Interviewer: The target is the penicillinase repressor from Faecalibaculum: MKKFTKKESQVMDILWCEGKPLTAREISDRISEMSVYSVQQVLSRLLEGNIIQVAGITHNRNAIARQYEPSMQEADYLASIANSRETCRLFAQNFVDAGASLEELNELEARIRTRIRELKDQSS

The starting antibody Fv, numbered sequentially along its heavy (H:) and light (L:) chains, is: VH: QITLKESGPTLVKPTQTLTLTCTFSGFSKSEYVPGDSWIRQPPGKALEWLASILSSGPKYYNPSLKSRLTVTKDTSKNQVVLTMTNMDPVDTATYYCARAFNDYLEYWGQGTLVTVSS VL: DIQMTQSPSSLSTSVGDRVTITCRASQDIIDNLAWYQQKPGKAPKLLIYDADSLQSGVASRFSGSGSGTDFTFTISSLQPEDVATYFCQQAYEPPLTFGQGTKLEIK

Structure prediction before any mutation:
């Protein structure tokens, strides 16, 4: 998938960090360099790309406002834009060496074994 | 490749309503489109933004013309329609549709000259 | 409303010369500014976005700079095909507004 623009990254960072649905106004309030208009344009792109979804509607004194939430996890985005095997390998190595719990290591080992089996089946 | 084409009448009488349609083609399924705009340019003069409609629904109008303008999007046909009421000879201009990808008008139609005269 | 004031209104210079056009916004628009080229009978073509970013497929002799209210567009070495009218446009908030244009000619 395409790498996010600067404005798209700013909006997605807010949505991933907040953990709850936000309106365009609420997002704009958190990004000093983006007008509500700029935020609305970015939300339109992200919505059309299925990167975000409408999670609900809120009512205020003026109108109905849509609330937005991520459809895509941050980890999936970061994995989709990795552009070198070395970068991906170092990321995985750092997780294994420094970040992973025993349970996470066991899960990762199982996925690795499954993938190796799949590749052996394709090459036969 | 993305192509935009304006269509509609080229001659309109004063007081009549102008309806212009912009048809988009060559649009890829994977492209994210935030919105579409209408802009006009009187002969020899500056560009004037008229209206925008975002793919998520919000509409924006030039406040000096807002009572005269309506923009709609046909959800199934890749079309955006501008309606402008009570046309006057000063509204004679080339009318463009344009599509933004990164908040700026990256793709433009070729334009259609609309003449308002008796 | 954000007014965009362009200078100069016209400019005549020689092939190979450096061309500079300025644009002033009536209020802070941060970097939400575009530059367009328009040749006679044609639609505008986007050259520069976000004040200083070159649009894909646009020659590297074109550049932009500035932030806030004062913006500059530069052609480093004028070519014959650069004869056109150039417009700035703010994309910060509606109504979206354009500069009145700079007509560039070759002596």
């Amino acid at each position: 998938m395409k790498k996010f623009t600067k404005k798209e990254s700013q909006v997605m960072d807010i949505l991933w960090c907040e953990g709850k649905p936000l309106t365009a106004r609420e997002i704009s309030d958190r990004i000093s360099e983006m007008s509500v208009y700029s935020v609305q344009q970015v939300l339109s792109r992200l919505l059309e790309g299925n990167i975000i979804q409408v999670a609900g509607i809120t009512h205020n004194r003026n109108a109905i406002a849509r609330q937005y939430e991520p459809s895509m996890q941050e980890a999936d985005y970061l994995a989709s834009i990795a552009n070198s095997r070395e970068t991906c390998r170092l990321f995985a190595q750092n997780f294994v060496d420094a970040g992973a719990s025993l349970e996470e290591l066991n899960e990762l080992e199982a996925r690795i074994r499954t993938r190796i089996r799949e590749l052996k089946d394709q090459s036969s | 490749q993305i192509t935009l084409k304006e269509s509609g009448p080229t001659l309109v009488k004063p007081t009549q309503t102008l309806t212009l349609t912009c048809t988009f083609s060559g649009f890829s399924k994977s492209e994210y489109v935030p919105g579409d705009s209408w802009i006009r340019q009187p002969p020899g003069k500056a560009l004037e933004w008229l209206a925008s409609i975002l793919s998520s629904g919000p509409k924006y109008y030039n406040p000096s013309l807002k009572s005269r303008l309506t923009v709609t999007k046909d959800t199934s046909k890749n079309q955006v329609v501008l309606t402008m009421t009570n046309m006057d000879p000063v509204d004679t201009a080339t009318y463009y549709c344009a599509r933004a990808f990164n908040d700026y008008l990256e793709y433009w139609g070729q334009g259609t000259l609309v003449t308002v005269s008796s | 409303d954000i007014q965009m004031t362009q200078s100069p209104s016209s400019l005549s210079t020689s092939v190979g010369d450096r061309v500079t056009i300025t644009c002033r916004a009536s209020q802070d628009i941060i970097d939400n500014l575009a530059w367009y080229q328009q040749k006679p009978g044609k639609a505008p073509k986007l050259l520069i976005y976000d004040a200083d970013s070159l649009q894909s497929g646009v020659a590297s002799r074109f550049s932009g700079s500035g932030s806030g209210t004062d913006f500059t567009f530069t052609i480093s070495s004028l070519q014959p095909e650069d004869v056109a009218t150039y417009f700035c446009q703010q994309a910060y908030e509606p109504p979206l507004t354009f500069g009145q244009g700079t007509k560039l000619e070759i002596k």

Designer: Every structure and binding outcome here is computed rather than measured.

Interviewer: What does H:Tyr32Leu/H:Pro58Thr/H:Tyr104Leu do to the interaction?

Designer: It loosens the predicted interaction. In the parent, H:Tyr32 rests against target Arg45, Glu48 and Gly49, while the other two residues only graze the target. Losing that ring may be the cost, but the mutant cannot be placed reliably.

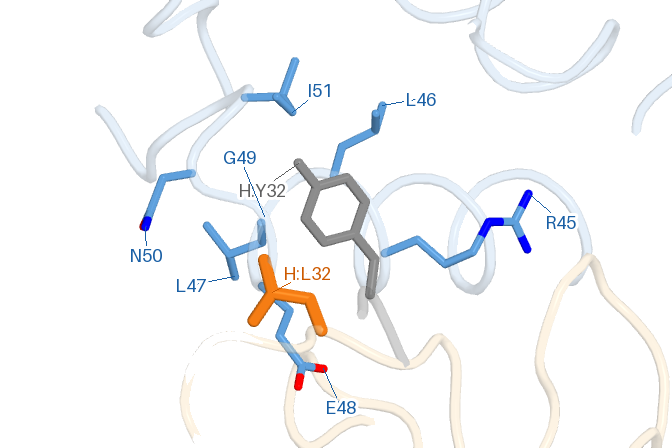
H:Tyr32Leu overlaid on the parent near target Arg45, Glu48 and Gly49, with the old side chain gray, the new orange and the target blue. The close-ups each come from a single predicted structure, whose polar contacts are dashed; the text counts only contacts that most of the models share.

Interviewer: If built, would H:Val33Arg/L:Asn32Asp/L:Leu96Phe beat the parent?

Designer: Probably not; it is predicted to fall far short. The parent's L:Asn32 hydrogen-bonds to target Lys7, L:Leu96 lies against target Tyr37, and H:Val33 brushes target Glu48. With no dependable mutant structure, the cause stays open.

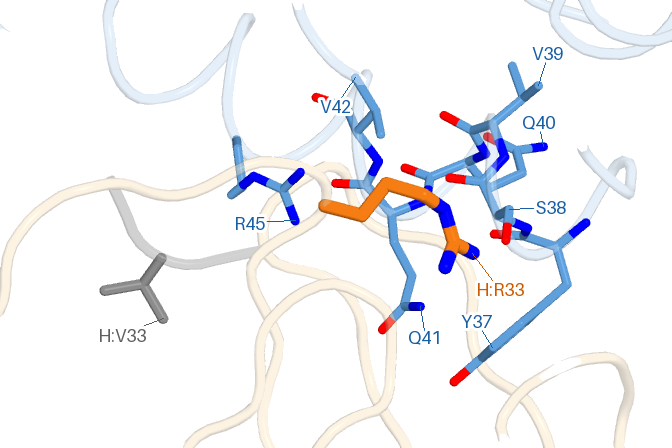
H:Val33Arg overlaid on the parent, with target Tyr37, Gln41 and Arg45.

Interviewer: Does H:Pro34Ser/H:Phe101Leu/H:Asp103Gly reduce the binder's hold?

Designer: No, the modelled hold becomes much firmer, and this becomes the parent. H:Ser34 still meets target Gln41, H:Leu101 keeps the backbone hydrogen bond to target Arg45, and H:Tyr32 gains one there. Yet glycine gives up salt bridges to target Lys7 and Arg45. Perhaps smaller or more flexible residues let the loops settle better, though no substitution earns individual credit.

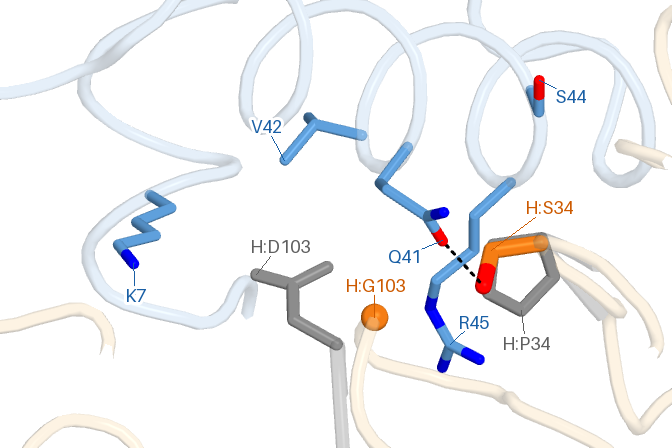
H:Asp103Gly and H:Pro34Ser with target Lys7, Gln41 and Arg45.

Interviewer: Does H:Ser34Tyr/H:Ser55Gln/L:Ile30Lys make a better binder?

Designer: No, a far worse one is predicted. The parent's H:Ser34 touches target Gln41, H:Ser55 hydrogen-bonds to the backbone of target Ser44, and L:Ile30 meets target Glu33. Enlarging the serines may crowd the target helix, although the mutant's placement is uncertain.

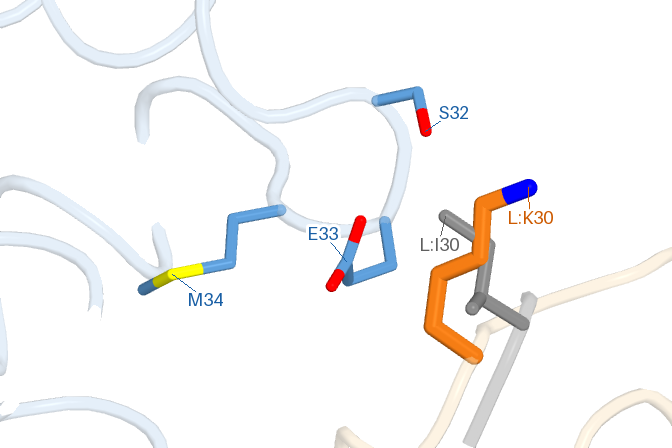
L:Ile30Lys with target Ser32, Glu33 and Met34.

Interviewer: What happens to binding with H:Val33Pro/H:Tyr60Thr/L:Asn32Val?

Designer: It is expected to drop sharply. No trustworthy pose emerges, but valine's side chain cannot reproduce the hydrogen bond from L:Asn32 to target Lys7, and threonine lacks the ring H:Tyr60 sets against target Tyr37. Proline might also distort its loop.

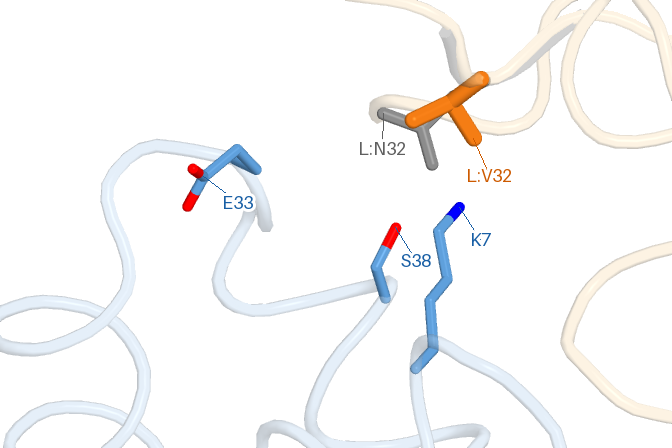
L:Asn32Val overlaid on the parent, with target Lys7, Glu33 and Ser38.

Interviewer: Does H:Tyr104Phe/L:Asp50Ser/L:Leu96Phe disrupt association?

Designer: Yes, severely, in the prediction. Replacing L:Asp50 removes a salt bridge to target Lys7, a plausible cause. H:Phe104 also loses a glancing contact with that lysine, while L:Phe96 stays against target Tyr37.

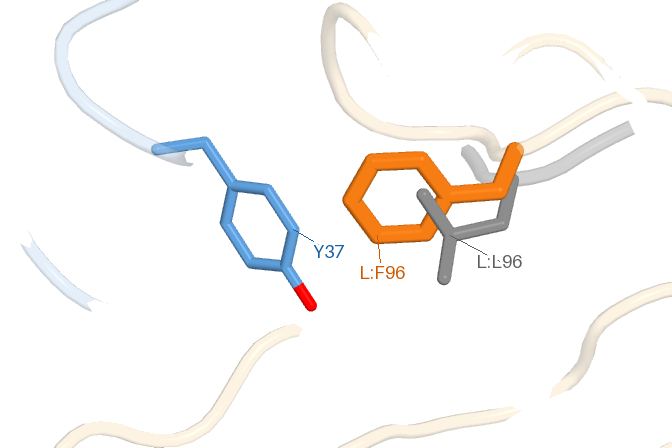
L:Leu96Phe with target Tyr37.

Interviewer: Tell me what H:Ser34Pro/H:Leu101Tyr/L:Pro94Arg does to the interaction.

Designer: It greatly loosens the computed interaction. L:Pro94, which sits against target Tyr37, becomes long and charged, while proline and an aromatic ring return to positions facing target Gln41 and Arg45. Either region could fit poorly; the mutant's pose is too doubtful to tell.

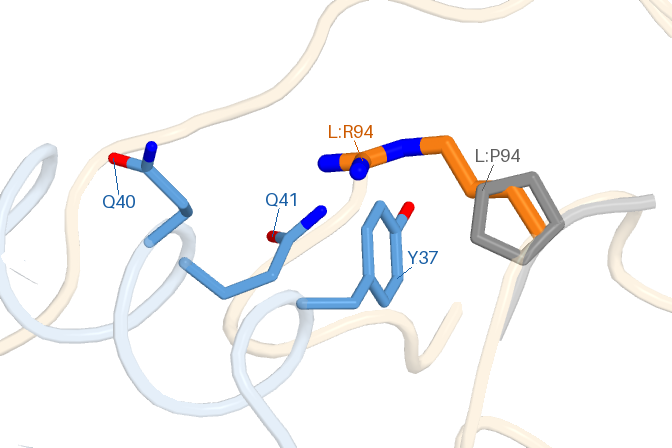
L:Pro94Arg overlaid on the parent, with target Tyr37, Gln40 and Gln41.

Interviewer: Would H:Tyr32Thr/H:Leu54Ile/L:Ala91Tyr outbind the parent?

Designer: Probably not; the prediction puts it behind. H:Thr32 still touches target Glu48 but loses target Gly49 and the backbone bond to target Arg45. H:Ile54 shifts from target Gln40 to Gln41, and L:Tyr91 makes only glancing contacts. Hydrogen bonds around target Ser44 rearrange too, suggesting a poorer seat on the helix.

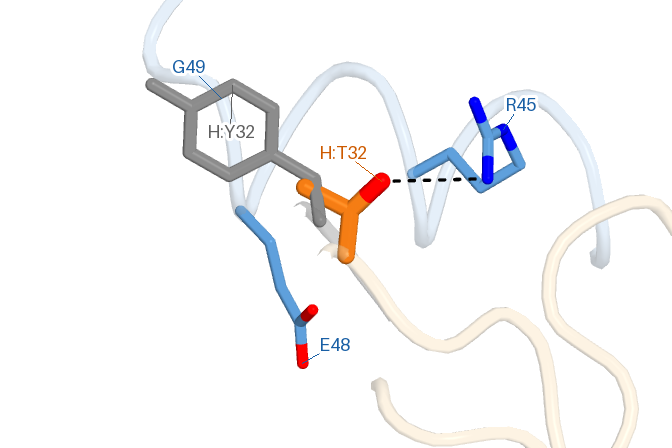
H:Tyr32Thr with target Arg45, Glu48 and Gly49.

Interviewer: Does H:Ser34Asp/H:Ala100Leu/H:Leu101Trp weaken the hold?

Designer: Yes, the predicted hold is greatly reduced. All three side chains grow where the parent approaches target Gln41 and Arg45. Crowding is plausible, but there is no reliable pose to confirm it.

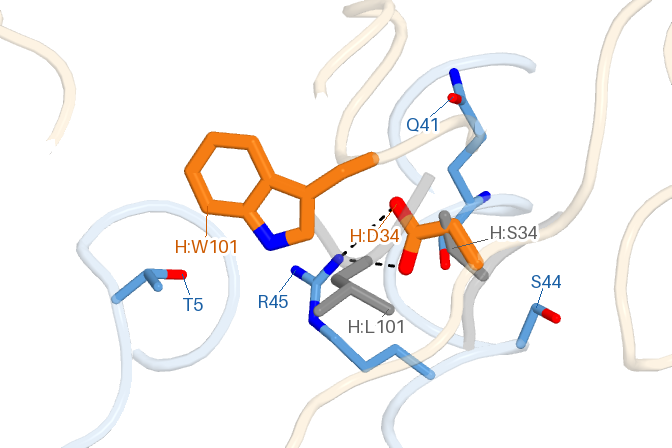
H:Ser34Asp and H:Leu101Trp with target Gln41, Ser44 and Arg45.

Interviewer: Is H:Ser34Glu/L:Asp31Ser/L:Glu93Val a better binder?

Designer: No, a worse one, as modelled. H:Glu34 stays on target Gln41 and adds a backbone hydrogen bond to target Ser44, while L:Val93 remains peripheral. However, the salt bridge from L:Asp31 to target Lys7 disappears, which may outweigh the gain.

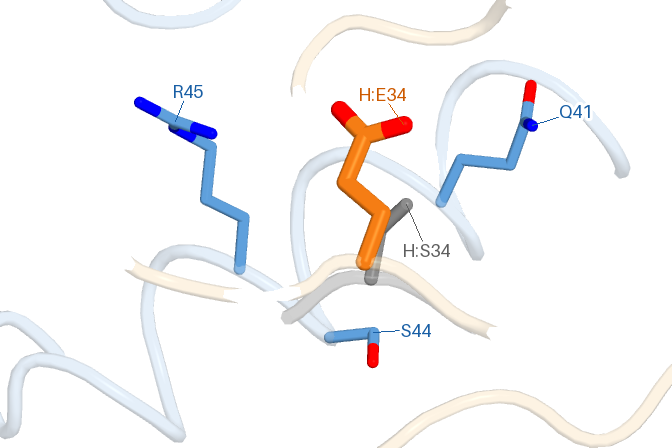
H:Ser34Glu with target Gln41, Ser44 and Arg45.

Interviewer: How does binding change with H:Ser34Asp/H:Leu101Ile/L:Pro94Ala?

Designer: Predicted binding falls steeply. H:Asp34 forms a salt bridge with target Arg45, but H:Ile101 and H:Tyr32 lose their backbone bonds to it. L:Asp50 also loses its bridge to target Lys7, although L:Ala94 still meets target Tyr37. The new charge pair apparently cannot replace that network.

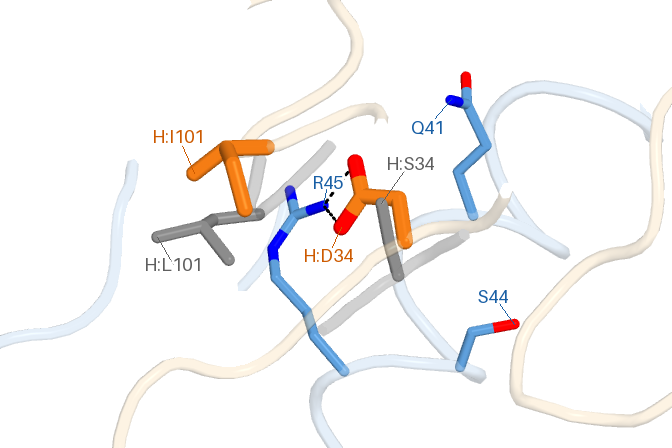
H:Ser34Asp and H:Leu101Ile with target Gln41, Ser44 and Arg45.

Interviewer: Is association disrupted by L:Asp31Glu/L:Asn32Tyr/L:Tyr92Phe?

Designer: Yes, computed association suffers badly. L:Glu31 keeps the charge but loses the salt bridge to target Lys7. L:Tyr32 trades a hydrogen bond to that lysine for packing against it and new bonds to target Glu33 and Ser38. L:Phe92 preserves the contacts with target Ser35. I infer that precise polar pairing with the lysine matters more than added contact.

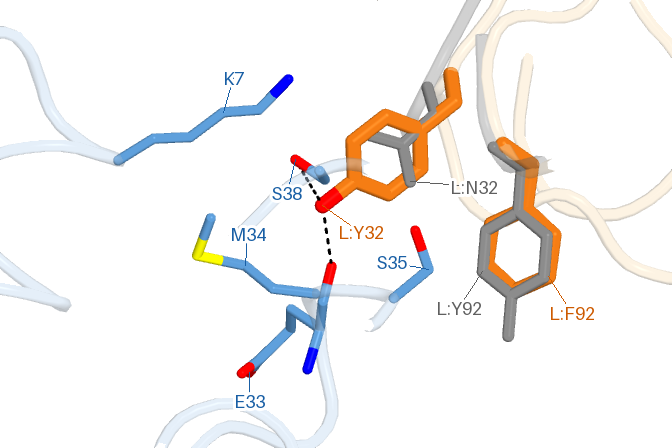
L:Asn32Tyr and L:Tyr92Phe with target Lys7, Glu33, Ser35 and Ser38.

Interviewer: What does H:Ser55Asn/L:Ile30Val/L:Tyr92Trp do to the interaction?

Designer: It tightens the predicted interaction, and this becomes the parent. The broader ring of L:Trp92 reaches target Glu33 and Met34 while retaining the Ser35 contacts. H:Asn55 adds a hydrogen bond to target Glu48, and H:Ser34 and H:Ser56 gain backbone bonds to target Ser44. L:Val30 stays against target Glu33. Either chain could supply the benefit.

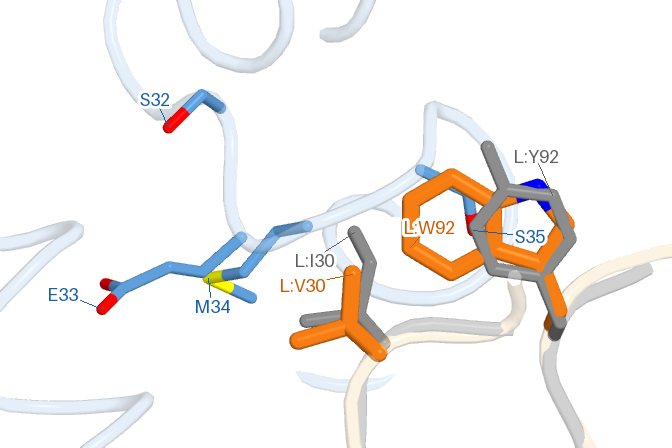
L:Tyr92Trp and L:Ile30Val with target Glu33, Met34 and Ser35.

Interviewer: Assuming H:Ser56Tyr/H:Leu101Lys/L:Trp92Ser were built, would it beat the parent?

Designer: Probably not; it is expected to fall short. H:Tyr56 reaches target Leu47 and Glu48 but loses the side-chain bond to target Ser44 and the backbone bond to target Arg66. H:Lys101 puts a like charge beside target Arg45, and L:Ser92 surrenders the ring's packing. Each could contribute.

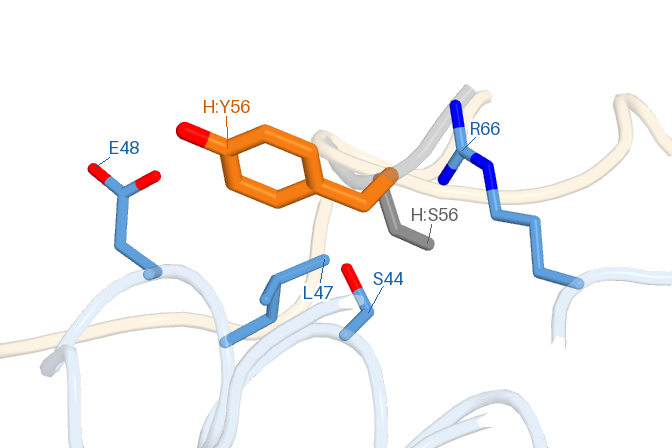
H:Ser56Tyr with target Ser44, Leu47, Glu48 and Arg66.

Interviewer: Which design ranks best overall?

Designer: The one combining H:Pro34Ser/H:Phe101Leu/H:Asp103Gly with H:Ser55Asn/L:Ile30Val/L:Tyr92Trp. It is predicted to bind far better than the start, with moderate confidence in its interface. Its sequence is: VH: QITLKESGPTLVKPTQTLTLTCTFSGFSKSEYVSGDSWIRQPPGKALEWLASILNSGPKYYNPSLKSRLTVTKDTSKNQVVLTMTNMDPVDTATYYCARALNGYLEYWGQGTLVTVSS VL: DIQMTQSPSSLSTSVGDRVTITCRASQDIVDNLAWYQQKPGKAPKLLIYDADSLQSGVASRFSGSGSGTDFTFTISSLQPEDVATYFCQQAWEPPLTFGQGTKLEIK

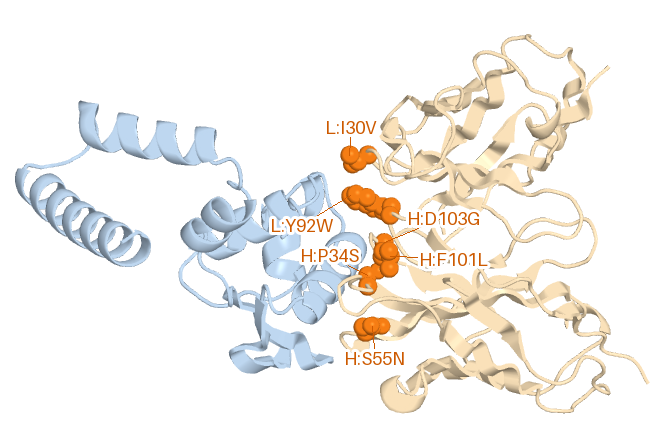
The final complex, with the target pale blue, the binder pale orange and side chains that differ from the start as orange spheres.

Interviewer: What does this target want from a binder?

Designer: The substitutions come in groups, so single-position preferences are inferences. Around target Lys7, the predictions favor short acidic and polar partners: L:Asp31, L:Asp50 and L:Asn32. They favor a broad ring, L:Trp92, over target Glu33 to Ser35, and aromatic or nonpolar packing from H:Tyr60, L:Pro94 and L:Leu96 around target Tyr37.

Along the target helix from Gln41 to Gly49, they favor aromatic H:Tyr32 and compact, polar H:Ser34, H:Asn55 and H:Ser56, with H:Leu101 bonding through its backbone and tiny H:Gly103 nearby. They disfavor mutants with bulk, charge or proline replacing H:Ser34, with a ring, isoleucine or lysine replacing H:Leu101, or with new contacts gained at the expense of the light chain's bonds to target Lys7.